Target, Wadjet protein JetD C-terminal domain-containing protein: MNWTVLKSLNEIYETGKTKKKISLIDNPDVRHLIKNTKELGEFKDDIVKLEGFDTLYQMKFLLNYNNYLNFLKSNNLLKPQTRFHESDINVLMDLDDRMKNRELEVIRDQIISNEETVRGVSQMFFRDEKYLEGKLSLVGAVKQILQIESLANDKDQQYLYVLGCKAPERIVLCENLDFLKRPTLPRANNIELWYAGGKNIAKLDHIDARGLPIYYSGDWDYDGLKIFEAVKQKLPEIKLLIPNGLPREISTTNHLSLWKNTYLSGLDKNLFVGAAEKLITRLIENDQWIIEESNDLLRMLGLR

Starting minibinder: MLKVREDDGEIEFPIVQPVEESDDPDVVVLYVLIFDEEGRPRQYIVEGDEEEIAEVLEAGAELIEERARR

Predicted structure:
């Protein structure tokens, strides 16, 4: 459960209700309280307190919520954009306690002297080398608590290019620079182009699409589609553009991104459905790929 | 003519917002967001024609930062 949901439950406890939000209604624990135990209810535009909720909240949530709130406030980690999960807050509180008790001095010194990476710290404290990937606010919190100025690989997250237009109607996040180098066409069609530097997508935590539809354009090879999987996790609203360029042979172009010998090369079958699945299957069967710059951007967007 | 400037305004969030652009179809505006180790943004605004913008994109954001400071 993330901090925003925890705050909403506390608002219900204190005031008797909170506004309906998709993030709240779709939360499995909140759905359980509404549908199964009926300690919460829906009334008009609100989620409301029902019989038994105060007892449940006092038993399971109140002490922890107050501890989390006090911790976040005292460390200046309570920001409008705070999205920490409860488990993240618990790790941060443990790190803070261990720092105060001087239990991490040797580890902290090793992190600094060995120029430890974000992935190394992720493995050390979250038991998953990929857990901190793209979680800049959480990385910042860990650095603050450990009193560390920098970690290696944070610099790979430094740049975002945005090619503007007067009245943007949609955004295309591009894997490569080729569309950005030809600005006349997107600008004339109210298309804002983004470039985020390939595999390093953590900067996407800090951007705002401003309510515009956002699409992804990239190479259709193994690595390009793996990048899309990571981008989709950060930007769930992003839509993959289906390429229309002519396929190229991997072997004759000496292309380095090779398909793997499994169904869809092990790509997430829930992300690549319908036309995308069919095209990926054909590319794998024929050992082919499609380079981003070969595509007609307007046709991919359905504007032509 | 290529123009590079840093946006000295206070940025609470890394926000790319459209600014009013010239009606001149030959002037292209590129926004470059550069994030520090804490995720704090610095925004640069690059104006030029299509060829100049393509050169900036090839050169990389490090050269943009250098030009803006000198």
């Amino acid at each position: 459960m993330n901090w925003t949901v925890l705050k909403s439950l506390n608002e219900i406890y204190e005031t008797g209700k909170t506004k309906k939000k998709i993030s709240l209604i779709d939360n499995p624990d909140v759905r359980h309280l509404i549908k199964n135990t009926k300690e919460l209810g829906e009334f008009k535009d609100d989620i409301v307190k029902l019989e038994g909720f105060d007892t449940l909240y006092q038993m399971k949530f109140l002490l922890n919520y107050n501890n989390y709130l006090n911790f976040l406030k005292s460390n200046n980690l309570l920001k409008p954009q705070t999205r920490f999960h409860e488990s993240d807050i618990n790790v941060l509180m443990d790190l803070d306690d261990r720092m105060k008790n001087r239990e991490l001095e040797v580890i902290r010194d090793q992190i600094i002297s060995n120029e430890e990476t974000v992935r190394g710290v992720s493995q050390m404290f979250f038991r998953d080398e990929k857990y901190l990937e793209g979680k800049l606010s959480l990385v910042g919190a860990v650095k603050q608590i450990l009193q560390i100025e920098s970690l290696a690989n944070d610099k790979d997250q430094q740049y975002l290019y945005v090619l503007g237009c007067k009245a943007p109607e949609r955004i295309v996040l591009c894997e490569n620079l080729d569309f950005l180098k030809r600005p006349t066409l997107p600008r004339a069609n109210n298309i804002e182009l983004w470039y985020a530097g390939g595999k390093n997508i953590a900067k996407l935590d800090h951007i705002d699409a401003r309510g515009l539809p956002i699409y992804y354009s990239g190479d259709w090879d193994y690595d390009g589609l793996k990048i899309f999987e990571a981008v989709k996790q950060k930007l769930p609203e992003i839509k993959l553009l289906i390429p229309n360029g002519l396929p190229r042979e991997i072997s004759t172009t000496n292309h380095l991104s090779l398909w793997k010998n499994t169904y869809l090369s092990g790509l997430d079958k829930n992300l690549f459905v319908g036309a995308a699945e069919k095209l990926i299957t054909r590319l794998i069967e024929n050992d082919q790929w499609i380079i981003e710059e070969s595509n007609d951007l307007l046709r991919m967007l359905g504007l032509r | 003519m290529l123009k590079v400037r840093e946006d000295d305004g206070e940025i609470e969030f890394p926000i790319v917002q459209p600014v009013e652009e010239s009606d001149d179809p030959d002037v292209v505006v590129l926004y470059v967001l550069i994030f520090d180790e804490e995720g704090r943004p610095r925004q640069y605004i690059v104006e030029g024609d299509e060829e100049e913008i393509a050169e900036v994109l090839e050169a990389g954001a490090e050269l943009i930062e250098e030009r803006a400071r000198r």

None of these binders has been made or tested; all structures and binding outcomes are computed predictions.

Binder V16 makes a backbone hydrogen bond to target R210, binder E21 touches target C165 and salt-bridges R187, and binder E62 grazes target Y159. Would V16→Y, E21→Y and E62→W be worth keeping?

Result: Not especially; predicted binding barely changes, so the starting design remains the baseline. Binder Y16 hydrogen-bonds to target E192, and binder Y21 to target R187. These gains may only offset the lost salt bridge and backbone bonds to target R210 and G164.

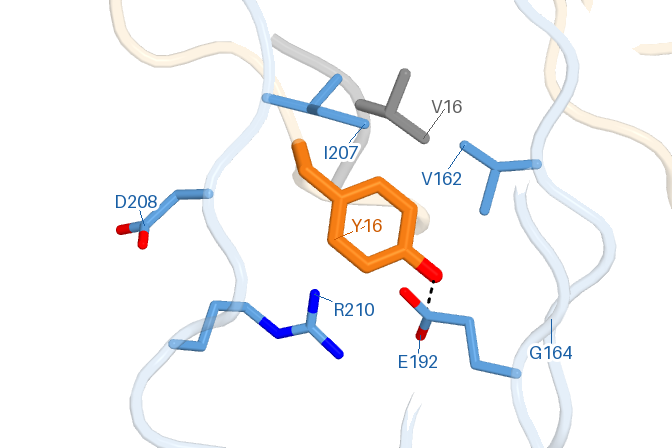
V16→Y near target E192 and R210, with the old side chain gray, the new one orange and target residues blue. In every panel, a dashed line is a polar contact in that particular model; some don't hold up in repeat predictions, and the text doesn't count them.

Binder L33 and F35 pair their backbones with target L160 and Q158, and the phenyl ring lies near target K203 and H206. Binder L57 nestles among target Y161, L177, L180 and K181. Is the L33→K, F35→M, L57→H mutant predicted to bind more strongly?

Result: No, it appears to bind far more weakly and is dropped. No reliable bound structure emerges, so its contacts are unknown. Putting charged or polar groups against the target's leucines is a plausible cause.

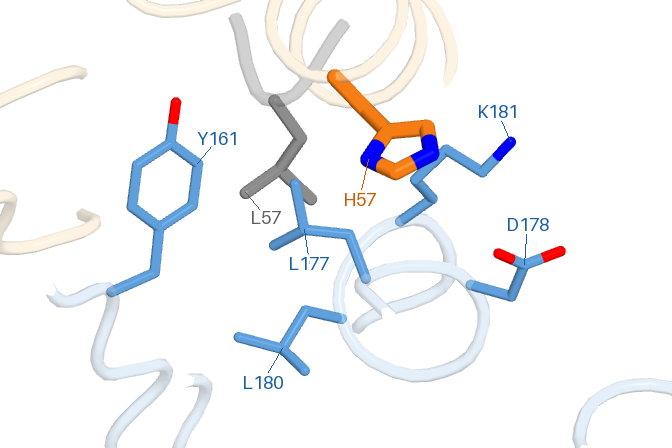
L57→H with target Y161, L177, L180 and K181.

Binder V16 bonds to target R210 from a loop, while binder strand residues V32 and F35 touch target Y161 and the Q158, K203, H206 patch, respectively. Would V16→E, V32→M and F35→E make binding worse or better?

Result: Worse, by prediction; the baseline stands. The binder shifts, and its M32 still meets target Y161, but its E16 has no stable partner and its E35 keeps only target Q158. The glutamates seem to give up contacts without gaining a salt bridge.

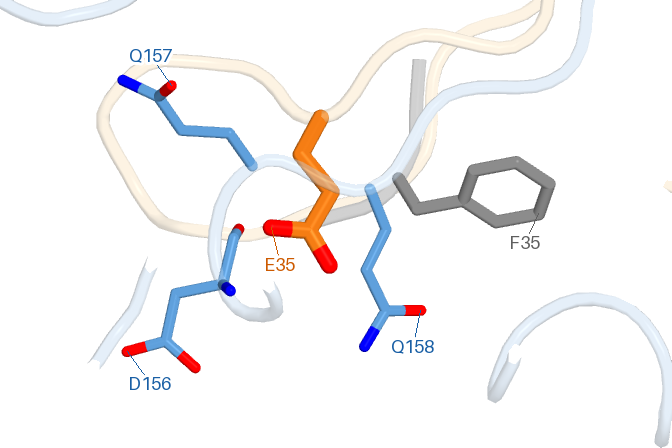
F35→E with target D156, Q157 and Q158.

Binder I11 has no lasting target contact, binder E21 meets target C165 and R187, and binder V29 pairs its backbone with target G164. How should the I11→V, E21→F, V29→T mutant rank against the baseline?

Result: Level with it in predicted binding, and it is not kept. Binder T29 preserves the backbone bond. Binder F21 lies along target G164, C165 and K166, perhaps compensating for the lost salt bridge.

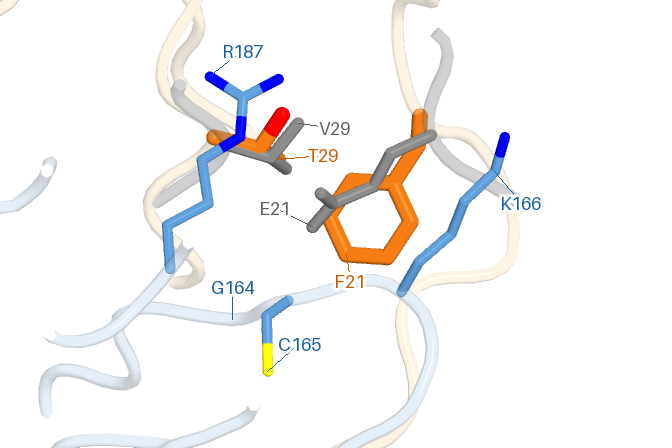
E21→F and V29→T with target G164, C165, K166 and R187.

Binder loop residue F13 has no consistent partner, and binder E62, in the second helix, only brushes target Y159. Are F13→L and E62→I together a gain-of-affinity change?

Result: No, computed affinity is about unchanged, and the baseline stays. Binder L13 reaches target H206, apparently to little effect, while binder I62 still only skims target Y159.

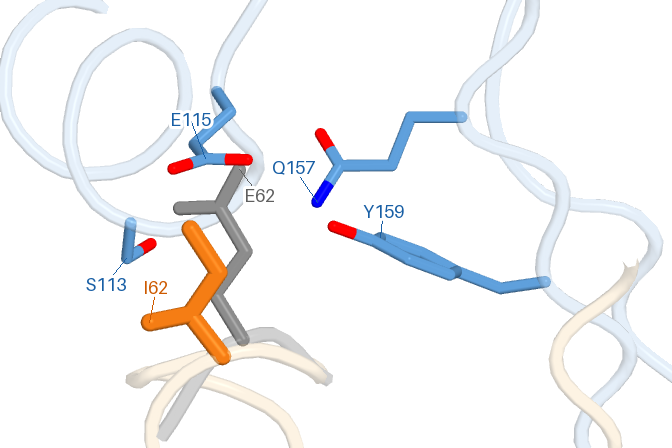
E62→I with target Q157 and Y159.

Binder E62 has just that glancing contact with target Y159, and binder L63 has no steady one. Does binding survive E62→D and L63→F intact?

Result: Yes, and it is predicted to improve, making this the new baseline. The binder repositions, its D62 salt-bridges target K155, and its I64 meets target Y161. Binder F63 finds no stable partner, so the shorter acid's charge pairing is the likelier explanation, though the mutations are not tested apart.

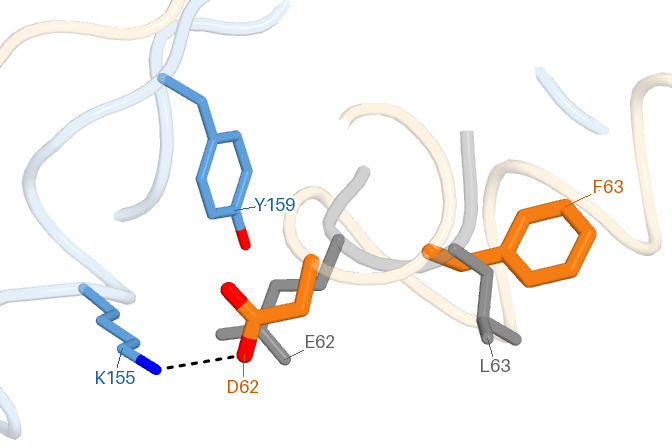
E62→D and L63→F with target K155 and Y159.

In the binder's pairing strand, L30 rests on target Y161 and L163, while binder Y31 both touches target V162 and bonds to its backbone. Would L30→F and Y31→V be worth adopting?

Result: No, predicted binding declines sharply. Binder F30 adds contact with target V162, but binder V31 keeps only its backbone bond, and the shifted strand loses its bond to target G164. Extra bulk at binder position 30, reduced packing at 31, or both may be responsible.

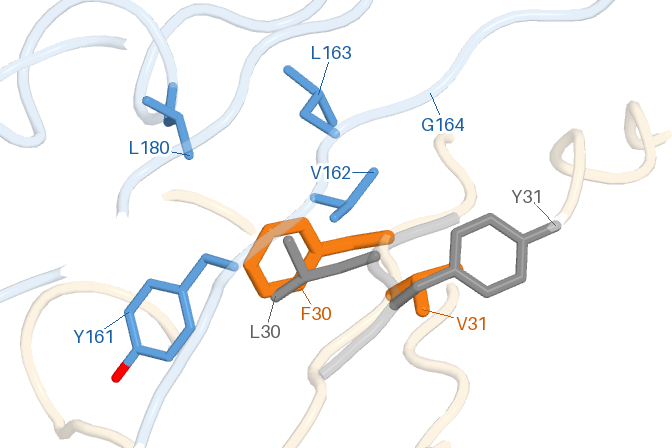
L30→F and Y31→V with target Y161, V162, L163 and G164.

In the current baseline, binder F13 touches target H206, binder L57 contacts target Y161, L180 and K181, and binder E58 salt-bridges that lysine. Is the F13→N, L57→F, E58→P mutant predicted to bind more strongly?

Result: No, it appears comparable and is set aside. Binder F57 keeps the leucine's partners and adds target L177, while binder P58 loses the salt bridge and N13 hardly reaches the target. The hydrophobic patch seems to accept an aromatic ring, which may balance those losses.

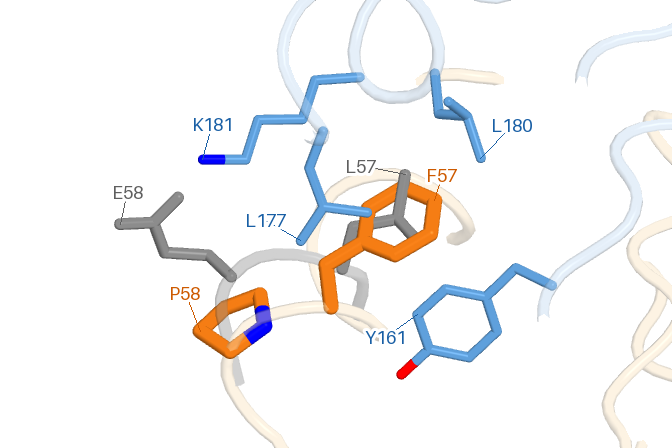
L57→F and E58→P with target Y161, L177, L180 and K181.

Binder P14 leans on target D208, binder D23 grazes target K166, and binder L30 covers target Y161 and L163. Would P14→E, D23→E and L30→V make this a worse or a better binder?

Result: Worse, as modelled, so none is kept. The binder shifts, its E14 touches target R210, and its E23 has no steady partner. Binder V30 scarcely reaches target L163, and the backbone bond to target G164 disappears. Valine is probably too short here.

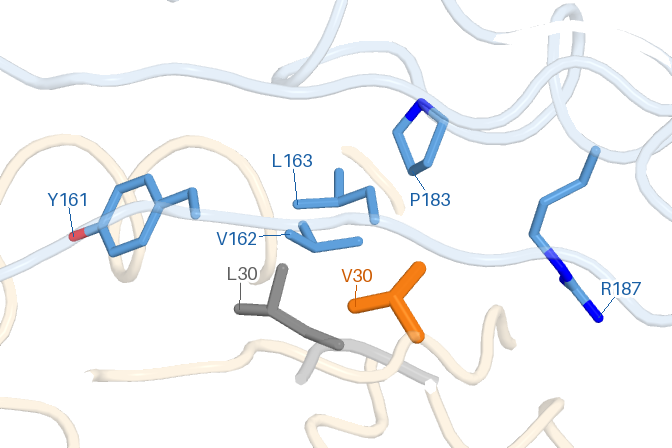
L30→V with target Y161, V162 and L163.

Binder V28 touches target L163, P183 and R187; binder L30 touches target Y161 and L163; and binder F35 touches target Q158, K203 and H206. Where should the V28→F, L30→N, F35→Y mutant rank?

Result: Far below the baseline in predicted binding, and it is discarded. In the shifted complex, binder Y35 retains the same partners and binder F28 contacts target P183, T184 and R187. Binder N30 loses target Y161, suggesting that a polar amide suits this hydrophobic spot poorly, though the other mutations may contribute.

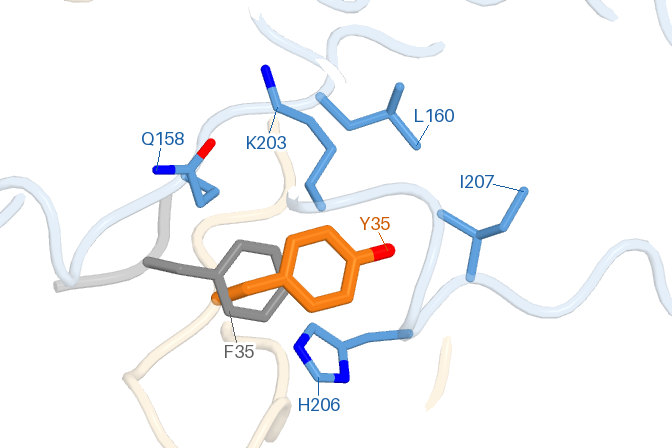
F35→Y with target Q158, K203 and H206.

Binder F13 and F35 both touch target H206, the latter also meeting target Q158 and K203, and binder D62 salt-bridges target K155. Do F13→S, F35→E and D62→Y bring a gain in affinity?

Result: No, they reduce predicted affinity, and the baseline holds. Binder S13 and E35 make only faint contacts, and the backbone bond to target Q158 is gone. Binder Y62 touches target K155 but cannot pair charges with it. Lost aromatic packing and the lost bonds may all matter.

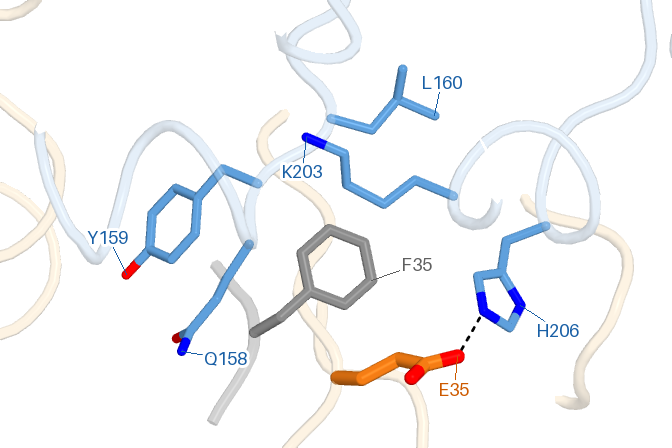
F35→E with target Q158, K203 and H206.

Binder E21 has no stable contact in this baseline, binder E58 salt-bridges target K181, and binder A61 sits against target Y159. Does binding survive E21→Y, E58→D and A61→P intact?

Result: Yes, and modelled binding improves, so all three join the baseline. Binder Y21 lies on target C165 and K166, binder D58 keeps the salt bridge, and binder P61 meets target Y159. As the binder resettles, its I15 gains backbone bonds to target H206 and D208, while the bond to target G164 is lost. The new loop pairing may explain the gain, but no single mutation can be credited.

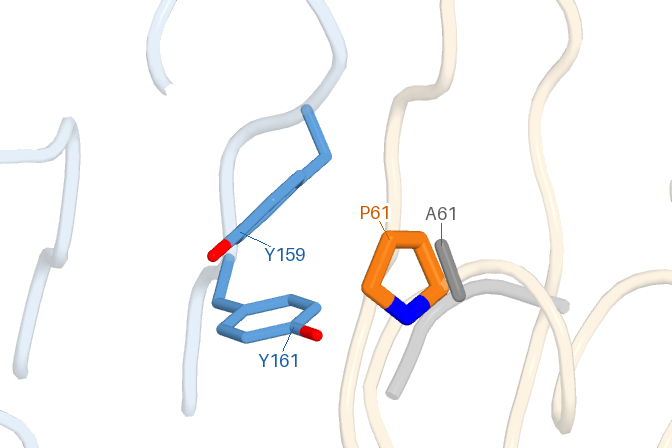
A61→P with target Y159 and Y161.

Binder loop residue Q17 just brushes target R210, while binder Y31 and L33 pack and pair backbones with target V162 and L160, respectively. Would Q17→I, Y31→L and L33→F be worth keeping?

Result: Yes, predicted binding improves, and this mutant becomes the baseline. Binder I17 settles against target V162, I207 and R210, while binder L31 and F33 preserve their positions' contacts. With a shift in pose, binder I15 also packs against target I207. A broader hydrophobic surface probably outweighs the contacts lost by binder F35 and E50.

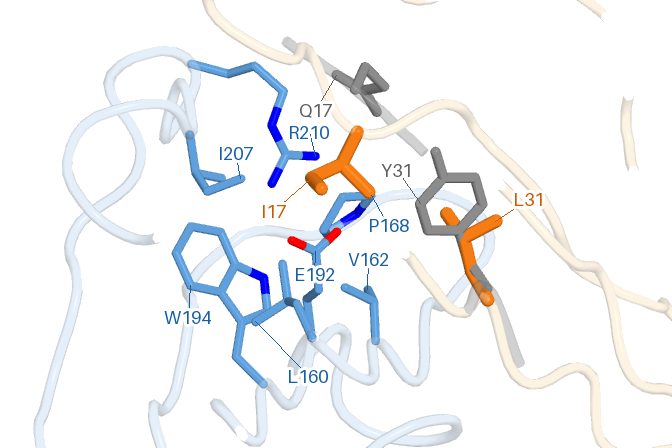
Q17→I and Y31→L with target V162, W194, I207 and R210.

Binder I15 bonds to the backbone of target H206 and D208 and touches target I207. In the binder's helices, A54 rests on target K181 and P61 on target Y159. Is the I15→L, A54→D, P61→D mutant predicted to bind more strongly?

Result: No, it appears to bind far more weakly and is rejected. All three positions keep their partners, though binder I17 loses target R210 and binder L30 loses target Y161. The contacts do not explain so large a drop; the cost of partly burying two carboxylates is one possibility.

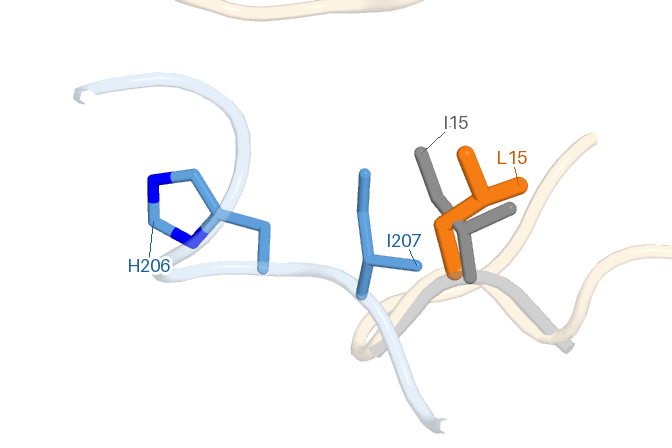
I15→L with target H206 and I207.

The best design carries Q17→I, E21→Y, Y31→L, L33→F, E58→D, A61→P, E62→D and L63→F, and is predicted to bind far better than the start.

Its sequence: MLKVREDDGEIEFPIVIPVEYSDDPDVVVLLVFIFDEEGRPRQYIVEGDEEEIAEVLDAGPDFIEERARR

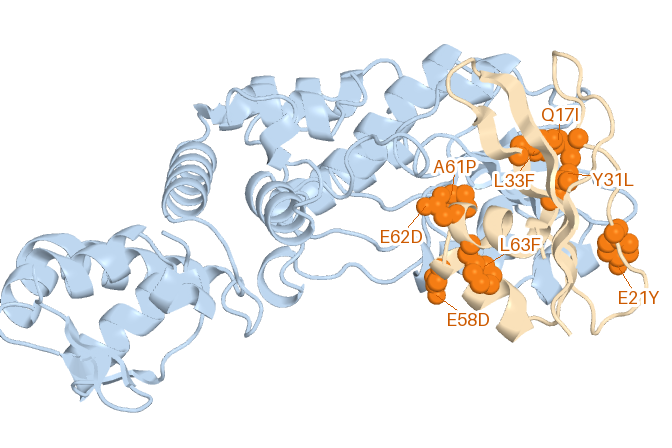
The whole final complex, with the target pale blue, the binder pale orange and side chains that differ from the start as orange spheres.

Because mutations always come in groups, the preferences of single positions are inferences. The predictions favor a binder strand whose positions 31, 33 and 35 pair with the backbone of target V162, L160 and Q158. Its side chains are best hydrophobic: leucine at 30 and 31, phenylalanine or leucine at 33, and phenylalanine at 35. Alongside it, they favor a binder loop that bonds to target H206 and D208 and sets isoleucines 15 and 17 against target I207.

In the binder's helices, they favor leucine or phenylalanine at 57 for the target patch around Y161 and L180, small nonpolar residues at 54 and 61, and aspartate at 62 facing target K155. An acid at binder position 58 pairs with target K181 but seems dispensable.

The changes to avoid are those seen in mutants with weaker predicted binding: a smaller, bulkier or polar residue at binder position 30, valine at 31, histidine at 57, and charge at 33, 35, 54 or 61.